User: I have a nanobody designed against an ABC transporter substrate-binding protein from the Acinetobacter calcoaceticus/baumannii complex.

Target: AWESAICVNKVELEKRKLPIPKTWEVLTNPNYKNLIVMPNPASSGTGYLDVTAWMQIWGEKQAWDYMQALDQNISQYPHSGSKPCKRAAQGEIPIGISFGYPA

Starting design: EVQLVESGGGLVQPGGSLRLSCTTSTSLSSIDVLGWYRQAPGKQRELVASIKRDGTTNYADSMKGRFTISRDNARNTVFLEMNNLTTEDTAVYYCNAILRRGPLTLSFYWGQGTQVTVSS

Predicted complex (target, then binder):
């Protein structure tokens, strides 16, 4: 199995008086501008698989629209699927999108 | 855990047709989205088609009109019917299942793949 998950640092969101996201769709809300980190889809196999998953769920057009909106909220696109959640846990950013194989 | 087993791959001439099958270990009604992907040598795995629990389908633009995804809930089987095949369709084809494990978590399950080779 493979998983994609949203990792939230609740303390960092509370400091900014922002709601905890409850769905993937709300990550496009501009209240989260520059507060999300995700793996780079162009240079990371794990980032690419996030994109294909959204295409599988919503179809190509809606997935591209989602990605364009989400891009406004992304502060960094690291080349690692594990870095976004590590940075969220460390308090560097309140929201990470992670990618990997659970046990 | 969801197990997926693909079958129906093989060698076919250009212009030919193939029907791929994917049998799941769980009821199809318990899976949020089923899909077919393919991976050609040296390329990344790409989505071909998907079908939701409610029957809604999506296709990659490059497959438009040639491929059809369908499901048979009684047999726990999802199909990919491929027509007018060209050598560019040569790839390993993978069945995939997406389950929403919670509001913020998506789980993906992959089959082992079935080889499709289009060659004269």
């Amino acid at each position: 199995a493979w998983e994609s998950a949203i990792c939230v640092n609740k303390v960092e969101l509370e400091k900014r008086k922002l709601p905890i996201p409850k769905t993937w769709e709300v990550l496009t809300n501009p209240n989260y501008k520059n507060l999300i980190v995700m793996p780079n889809p162009a240079s990371s196999g794990t980032g690419y698989l996030d994109v294909t998953a959204w295409m599988q769920i919503w179809g190509e057009k809606q997935a591209w629209d989602y990605m364009q909106a989400l891009d406004q909220n992304i502060s960094q696109y690291p080349h690692s699927g594990s870095k976004p959640c590590k940075r969220a846990a460390q308090g560097e950013i309140p929201i990470g999108i992670s990618f990997g194989y659970p046990a | 855990e969801v197990q997926l087993v693909e079958s129906g791959g093989g060698l076919v001439q250009p212009g030919g047709s193939l029907r791929l099958s994917c049998t799941t270990s769980t009821s199809l009604s318990s899976i949020d989205v089923l899909g077919w992907y393919r991976q050609a040598p040296g390329k990344q795995r790409e989505l071909v088609a998907s079908i939701k629990r409610d029957g809604t389908t999506n296709y990659a633009d490059s497959m438009k009109g040639r491929f059809t995804i369908s499901r048979d809930n009684a047999r726990n089987t999802v199909f990919l019917e491929m027509n007018n095949l060209t050598t560019e369709d040569t790839a390993v084809y993978y069945c995939n299942a997406i389950l929403r494990r919670g509001p913020l978590t998506l789980s993906f399950y992959w089959g082992q793949g079935t080889q499709v080779t289009v060659s004269s």

How does it sit?

Expert: Every structure and outcome here is computed, not measured. With each chain numbered sequentially, the binder's CDR3 pairs with a target strand, L104, L106 and F108 making backbone hydrogen bonds to I6, S4 and W2. Binder V33, Y37, L47, S50, N96 and I98 surround Q56 on a target helix. This design is our initial reference, and any mutant that comes out ahead replaces it.

User: What does Y109L do in CDR3?

Expert: It comes out far behind in the prediction. Binder Y109 rests against target A1, and with leucine there is no reliable pose. The aromatic ring may support the end of the paired segment, though that small contact hardly explains so large a loss.

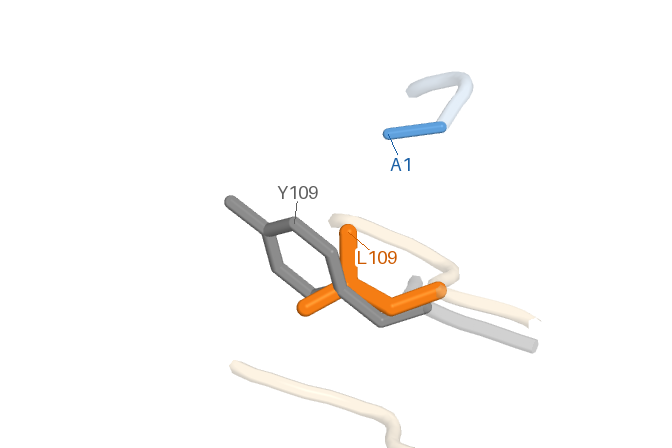
Y109L beside target A1, with the old side chain gray, the new one orange and target residues blue. In every panel, a dashed line is a polar contact in that particular model; the discussion ignores those that don't recur across predictions.

User: And I98V with L106K, both in CDR3?

Expert: The prediction puts this mutant far behind, without a dependable placement. Binder I98 lies against target Q56 and I57, and L106 against W24 and I57. Trimming one side chain and charging the other could weaken that packing, but their effects cannot be separated.

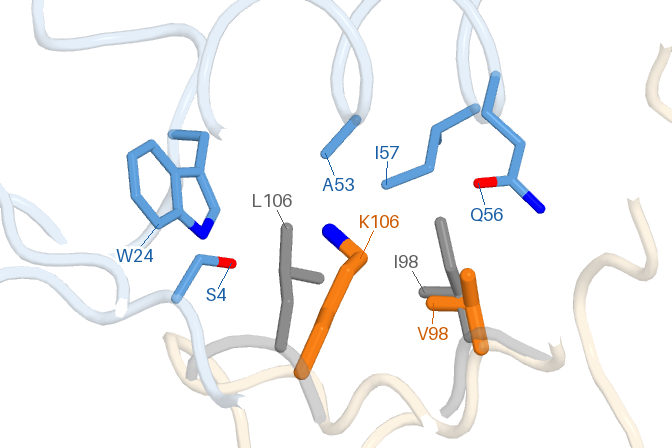
I98V and L106K with target S4, W24, A53, Q56 and I57.

User: How about P103Y in the same loop?

Expert: It comes out about level, so the reference stays. Binder P103 only grazes target K22, T23 and W24. Tyrosine leans on K22 and hydrogen-bonds to it, while binder L104 loses its contact with target T23. Gain and loss may cancel.

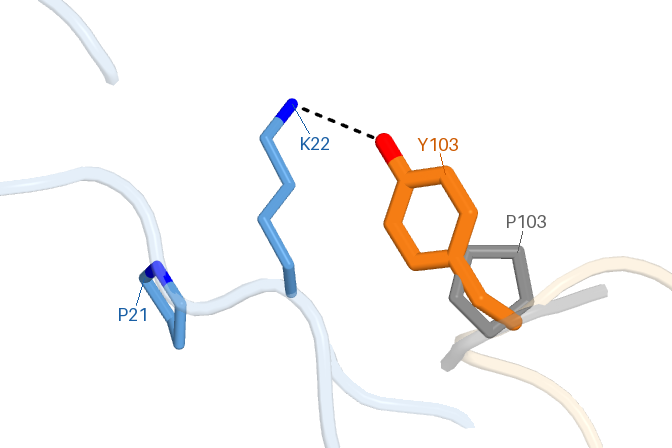
P103Y near target P21 and K22.

User: What if V33T in CDR1 accompanies P103D?

Expert: Again the prediction is essentially a tie, and neither is kept. Binder T33, similar in shape to valine, still touches target Q56 and I57. D103 skims the surface as proline does, suggesting that this position is tolerant.

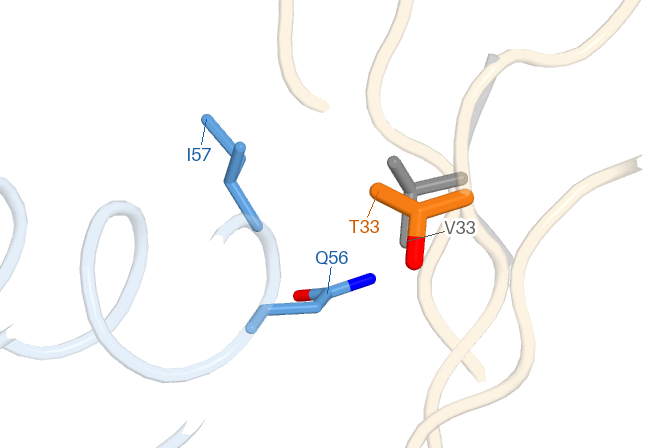
V33T beside target Q56 and I57.

User: How does G35R in CDR1 fare?

Expert: It falls far behind in the prediction. Binder G35 just brushes target Q56, and arginine leaves the complex without a convincing pose. There is probably no room for a long side chain between binder and helix.

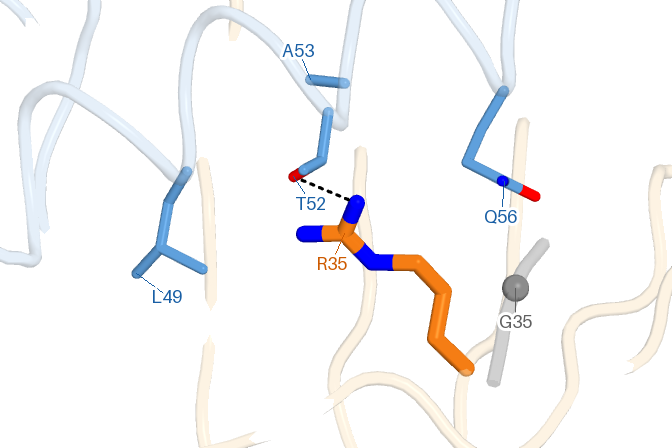
G35R with target L49, T52, A53 and Q56.

User: What about F108H in CDR3?

Expert: This mutant comes out ahead in the prediction and becomes the reference. Binder F108 lies against target W2, S4 and A53. Histidine keeps the backbone bond and packing with W2, trades A53 for E3 and F99, and hydrogen-bonds to S4. A ring with polar atoms seems to suit that serine, even though binder S107 loses its hydrogen bond to target E3.

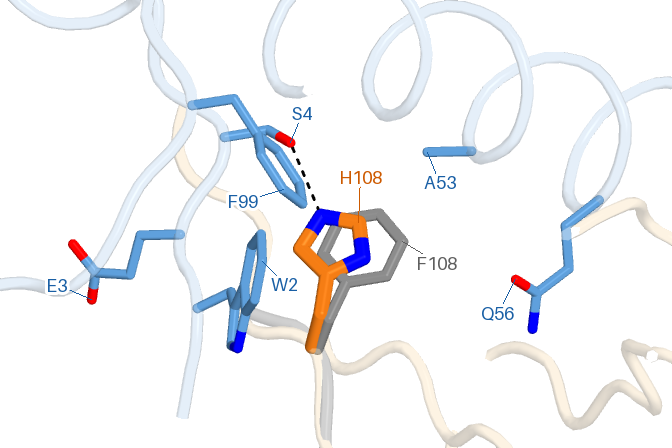
F108H among target W2, E3, S4, A53, Q56 and F99.

User: With H108 in place, what does S50A in CDR2 do?

Expert: It lands far behind, with no trustworthy predicted pose. Binder S50 touches target Q56 and hydrogen-bonds to its backbone. Alanine lacks the hydroxyl, so that bond is probably an important anchor.

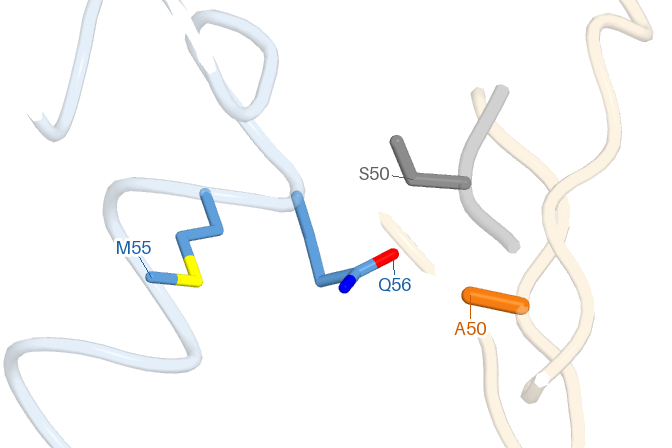
S50A beside target M55 and Q56.

User: And K52M in CDR2 together with L104F in CDR3?

Expert: The pair comes out far behind in the prediction, and the pose becomes uncertain. Binder K52 hydrogen-bonds to the backbone of target I57, which methionine's side chain cannot do. L104 fits against target I6, K22 and T23, where phenylalanine might be too bulky. Either substitution could be responsible.

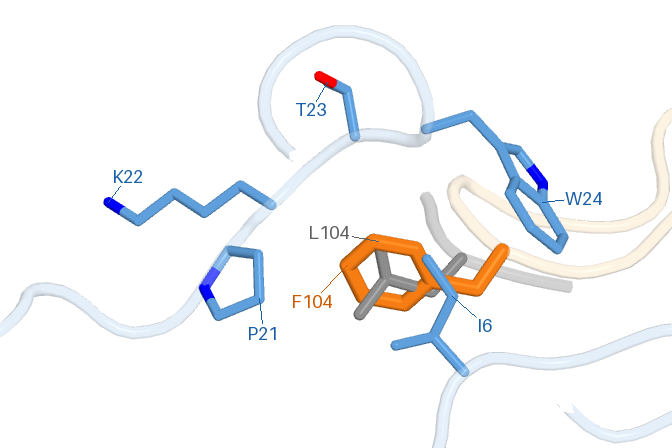
L104F with target I6, P21, K22, T23 and W24.

User: What about K52L alone?

Expert: It too is far behind in the prediction, and no clear pose emerges. Changing binder K52 is therefore enough by itself. Leucine has no amino group to offer the backbone of target I57.

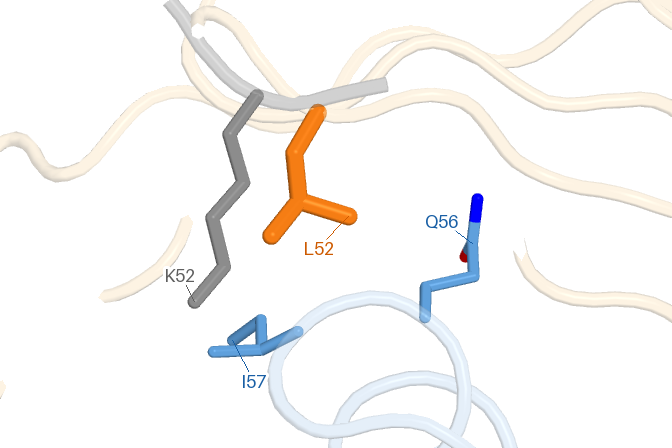
K52L near target Q56 and I57.

User: Does K52I behave differently?

Expert: No, the prediction leaves it far behind, again without a settled placement. Methionine, leucine and isoleucine differ in shape but all lack lysine's charged tip, which points to the bond with target I57, or the charge itself, as what matters.

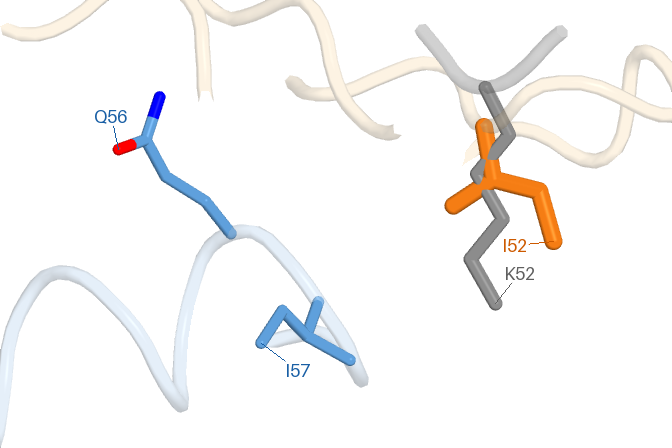
K52I near target Q56 and I57.

User: How does L106R in CDR3 do?

Expert: It comes out ahead in the prediction and is carried forward with H108. In the outgoing reference, binder L106 touches target S4 and W24. Arginine keeps the backbone bond to S4 and packs against W24 and I57. Its long stem and flat tip may cover these helix residues better; no salt bridge appears.

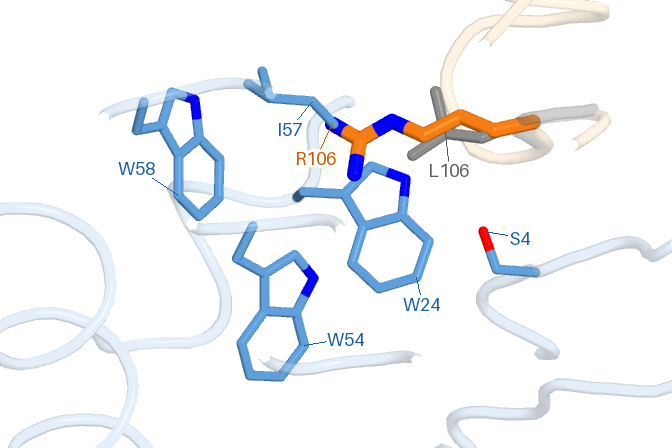
L106R with target S4, W24, W54, I57 and W58.

User: What happens if H108F now restores the phenylalanine?

Expert: That mutant comes out behind, so H108 stays. Phenylalanine retains the backbone bond to target W2 and touches W2, S4, A53 and F99, but gives up the E3 contact and the hydrogen bond to S4. This supports a role for histidine's polarity.

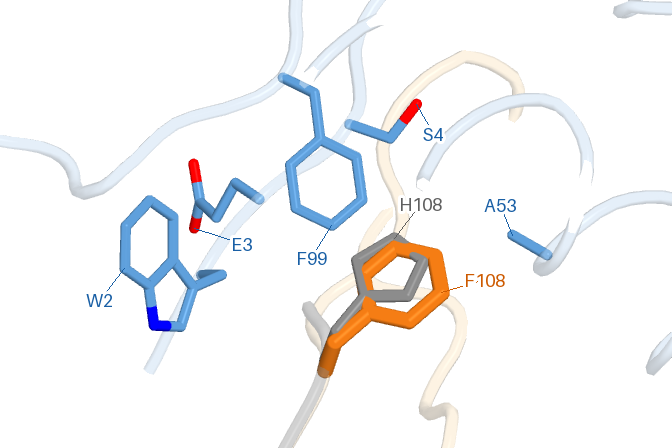
H108F among target W2, E3, S4, A53 and F99.

User: And N96T with T105W, both in CDR3?

Expert: Together they finish far behind in the prediction, with no reliable pose. Binder N96 hydrogen-bonds to target Q56, which the shorter threonine may not reach. T105 sits against target A5, where tryptophan might crowd the strand. Neither substitution is isolated.

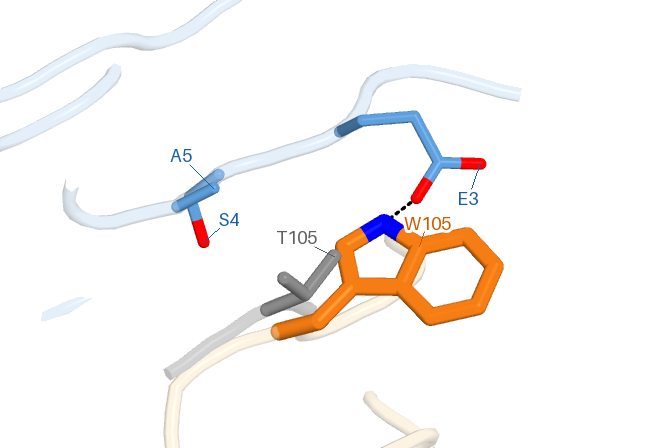
T105W beside target E3, S4 and A5.

User: What about Y59R in CDR2 with T105R in CDR3?

Expert: The prediction places this mutant ahead, and both substitutions join the reference. Binder R105 exchanges threonine's contact with target A5 for a salt bridge with E3. Binder position 59 makes no lasting target contact as tyrosine or arginine. The charge pair is a plausible explanation, but the gain belongs to the two substitutions together.

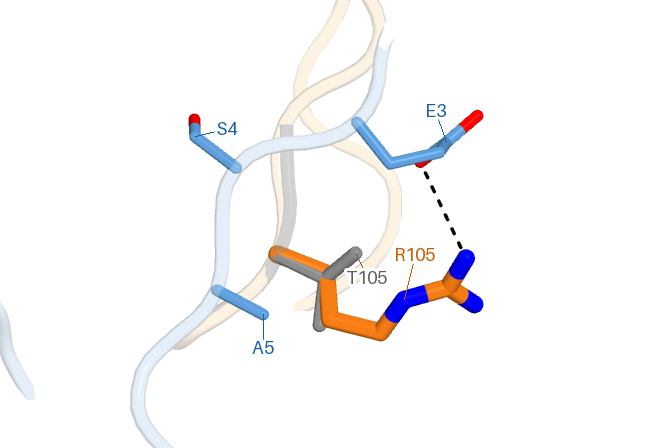
T105R beside target E3, S4 and A5.

User: How do R101E and R106K in CDR3 fare?

Expert: They come out far behind in the prediction and yield no dependable pose. Binder R101 has no persistent target contact, though reversing its charge could disturb the loop. K106 stays positive but lacks the flat group that arginine may use against target W24 and I57. Both mutants with K106 fall far behind, yet each carries a second substitution, so lysine is only a suspect.

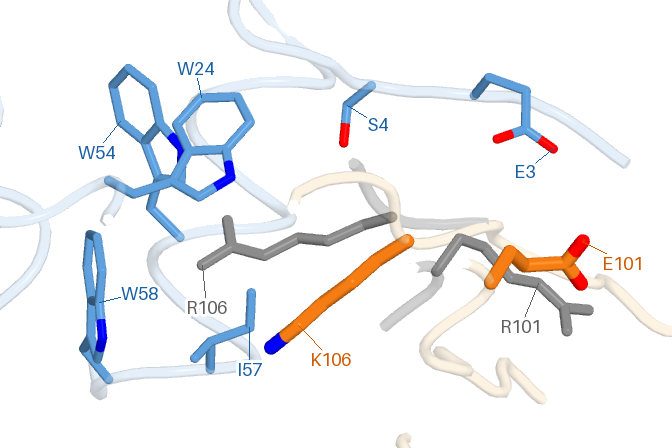
R101E and R106K laid onto the earlier design's pose, with target E3, S4, W24, W54, I57 and W58.

User: And H108L?

Expert: It comes out behind the reference. Leucine preserves the backbone bond to target W2 but packs only against F99, losing histidine's packing on W2, E3 and S4 and its hydrogen bond to S4. Hydrophobic bulk alone seems a poorer match here.

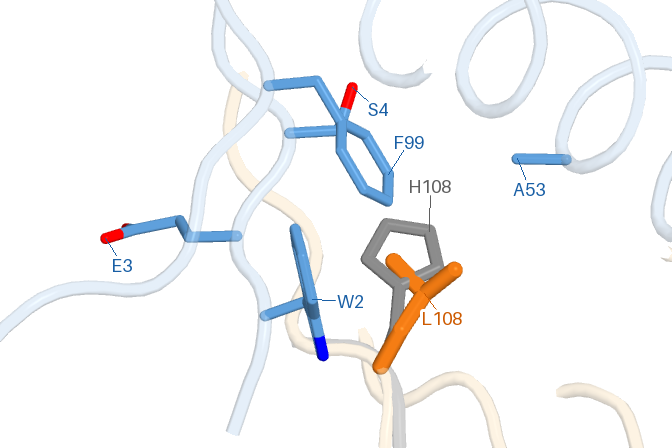
H108L among target W2, E3, S4, A53 and F99.

User: Which design is best overall?

Expert: The one carrying Y59R, T105R, L106R and F108H. It comes out far ahead of the start in the prediction, with a confidently modelled interface that includes the bond from binder S107 to target E3.

Final design: EVQLVESGGGLVQPGGSLRLSCTTSTSLSSIDVLGWYRQAPGKQRELVASIKRDGTTNRADSMKGRFTISRDNARNTVFLEMNNLTTEDTAVYYCNAILRRGPLRRSHYWGQGTQVTVSS

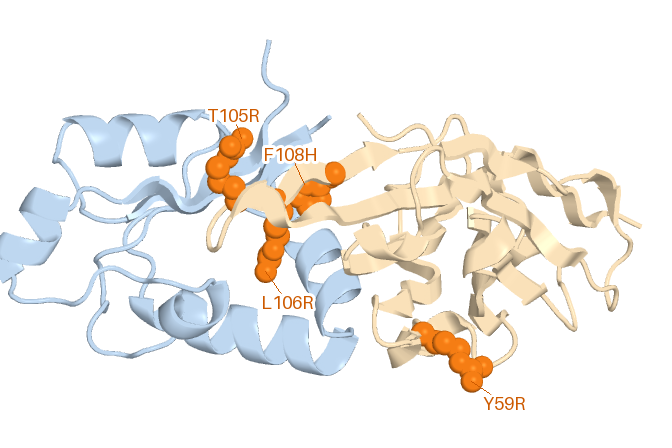
The whole final complex, target pale blue and binder pale orange, with side chains that differ from the start as orange spheres.

User: So what does this target want from a binder?

Expert: The predictions favor a CDR3 whose positions 104, 106 and 108 pair with the target strand through their backbones. Along it, they prefer histidine at binder 108, offering a ring and a hydrogen bond to target S4, and arginine at 106, against target W24 and I57. Arginine at binder 105 complements target E3, although it is only seen alongside R59.

Around target Q56 and I57, they favor keeping the binder's S50 hydroxyl and K52 amino group for bonds to the target backbone. Binder Y37, N96 and I98 also line this patch, though none is varied alone. Binder 103 appears flexible in what it accepts, and 33 tolerates threonine.

The predictions argue against a long side chain at binder 35, a hydrophobic one at 52, alanine at 50 and leucine at 108 or 109. With less certainty, they also discourage lysine at 106 and large aromatic rings at 104 and 105.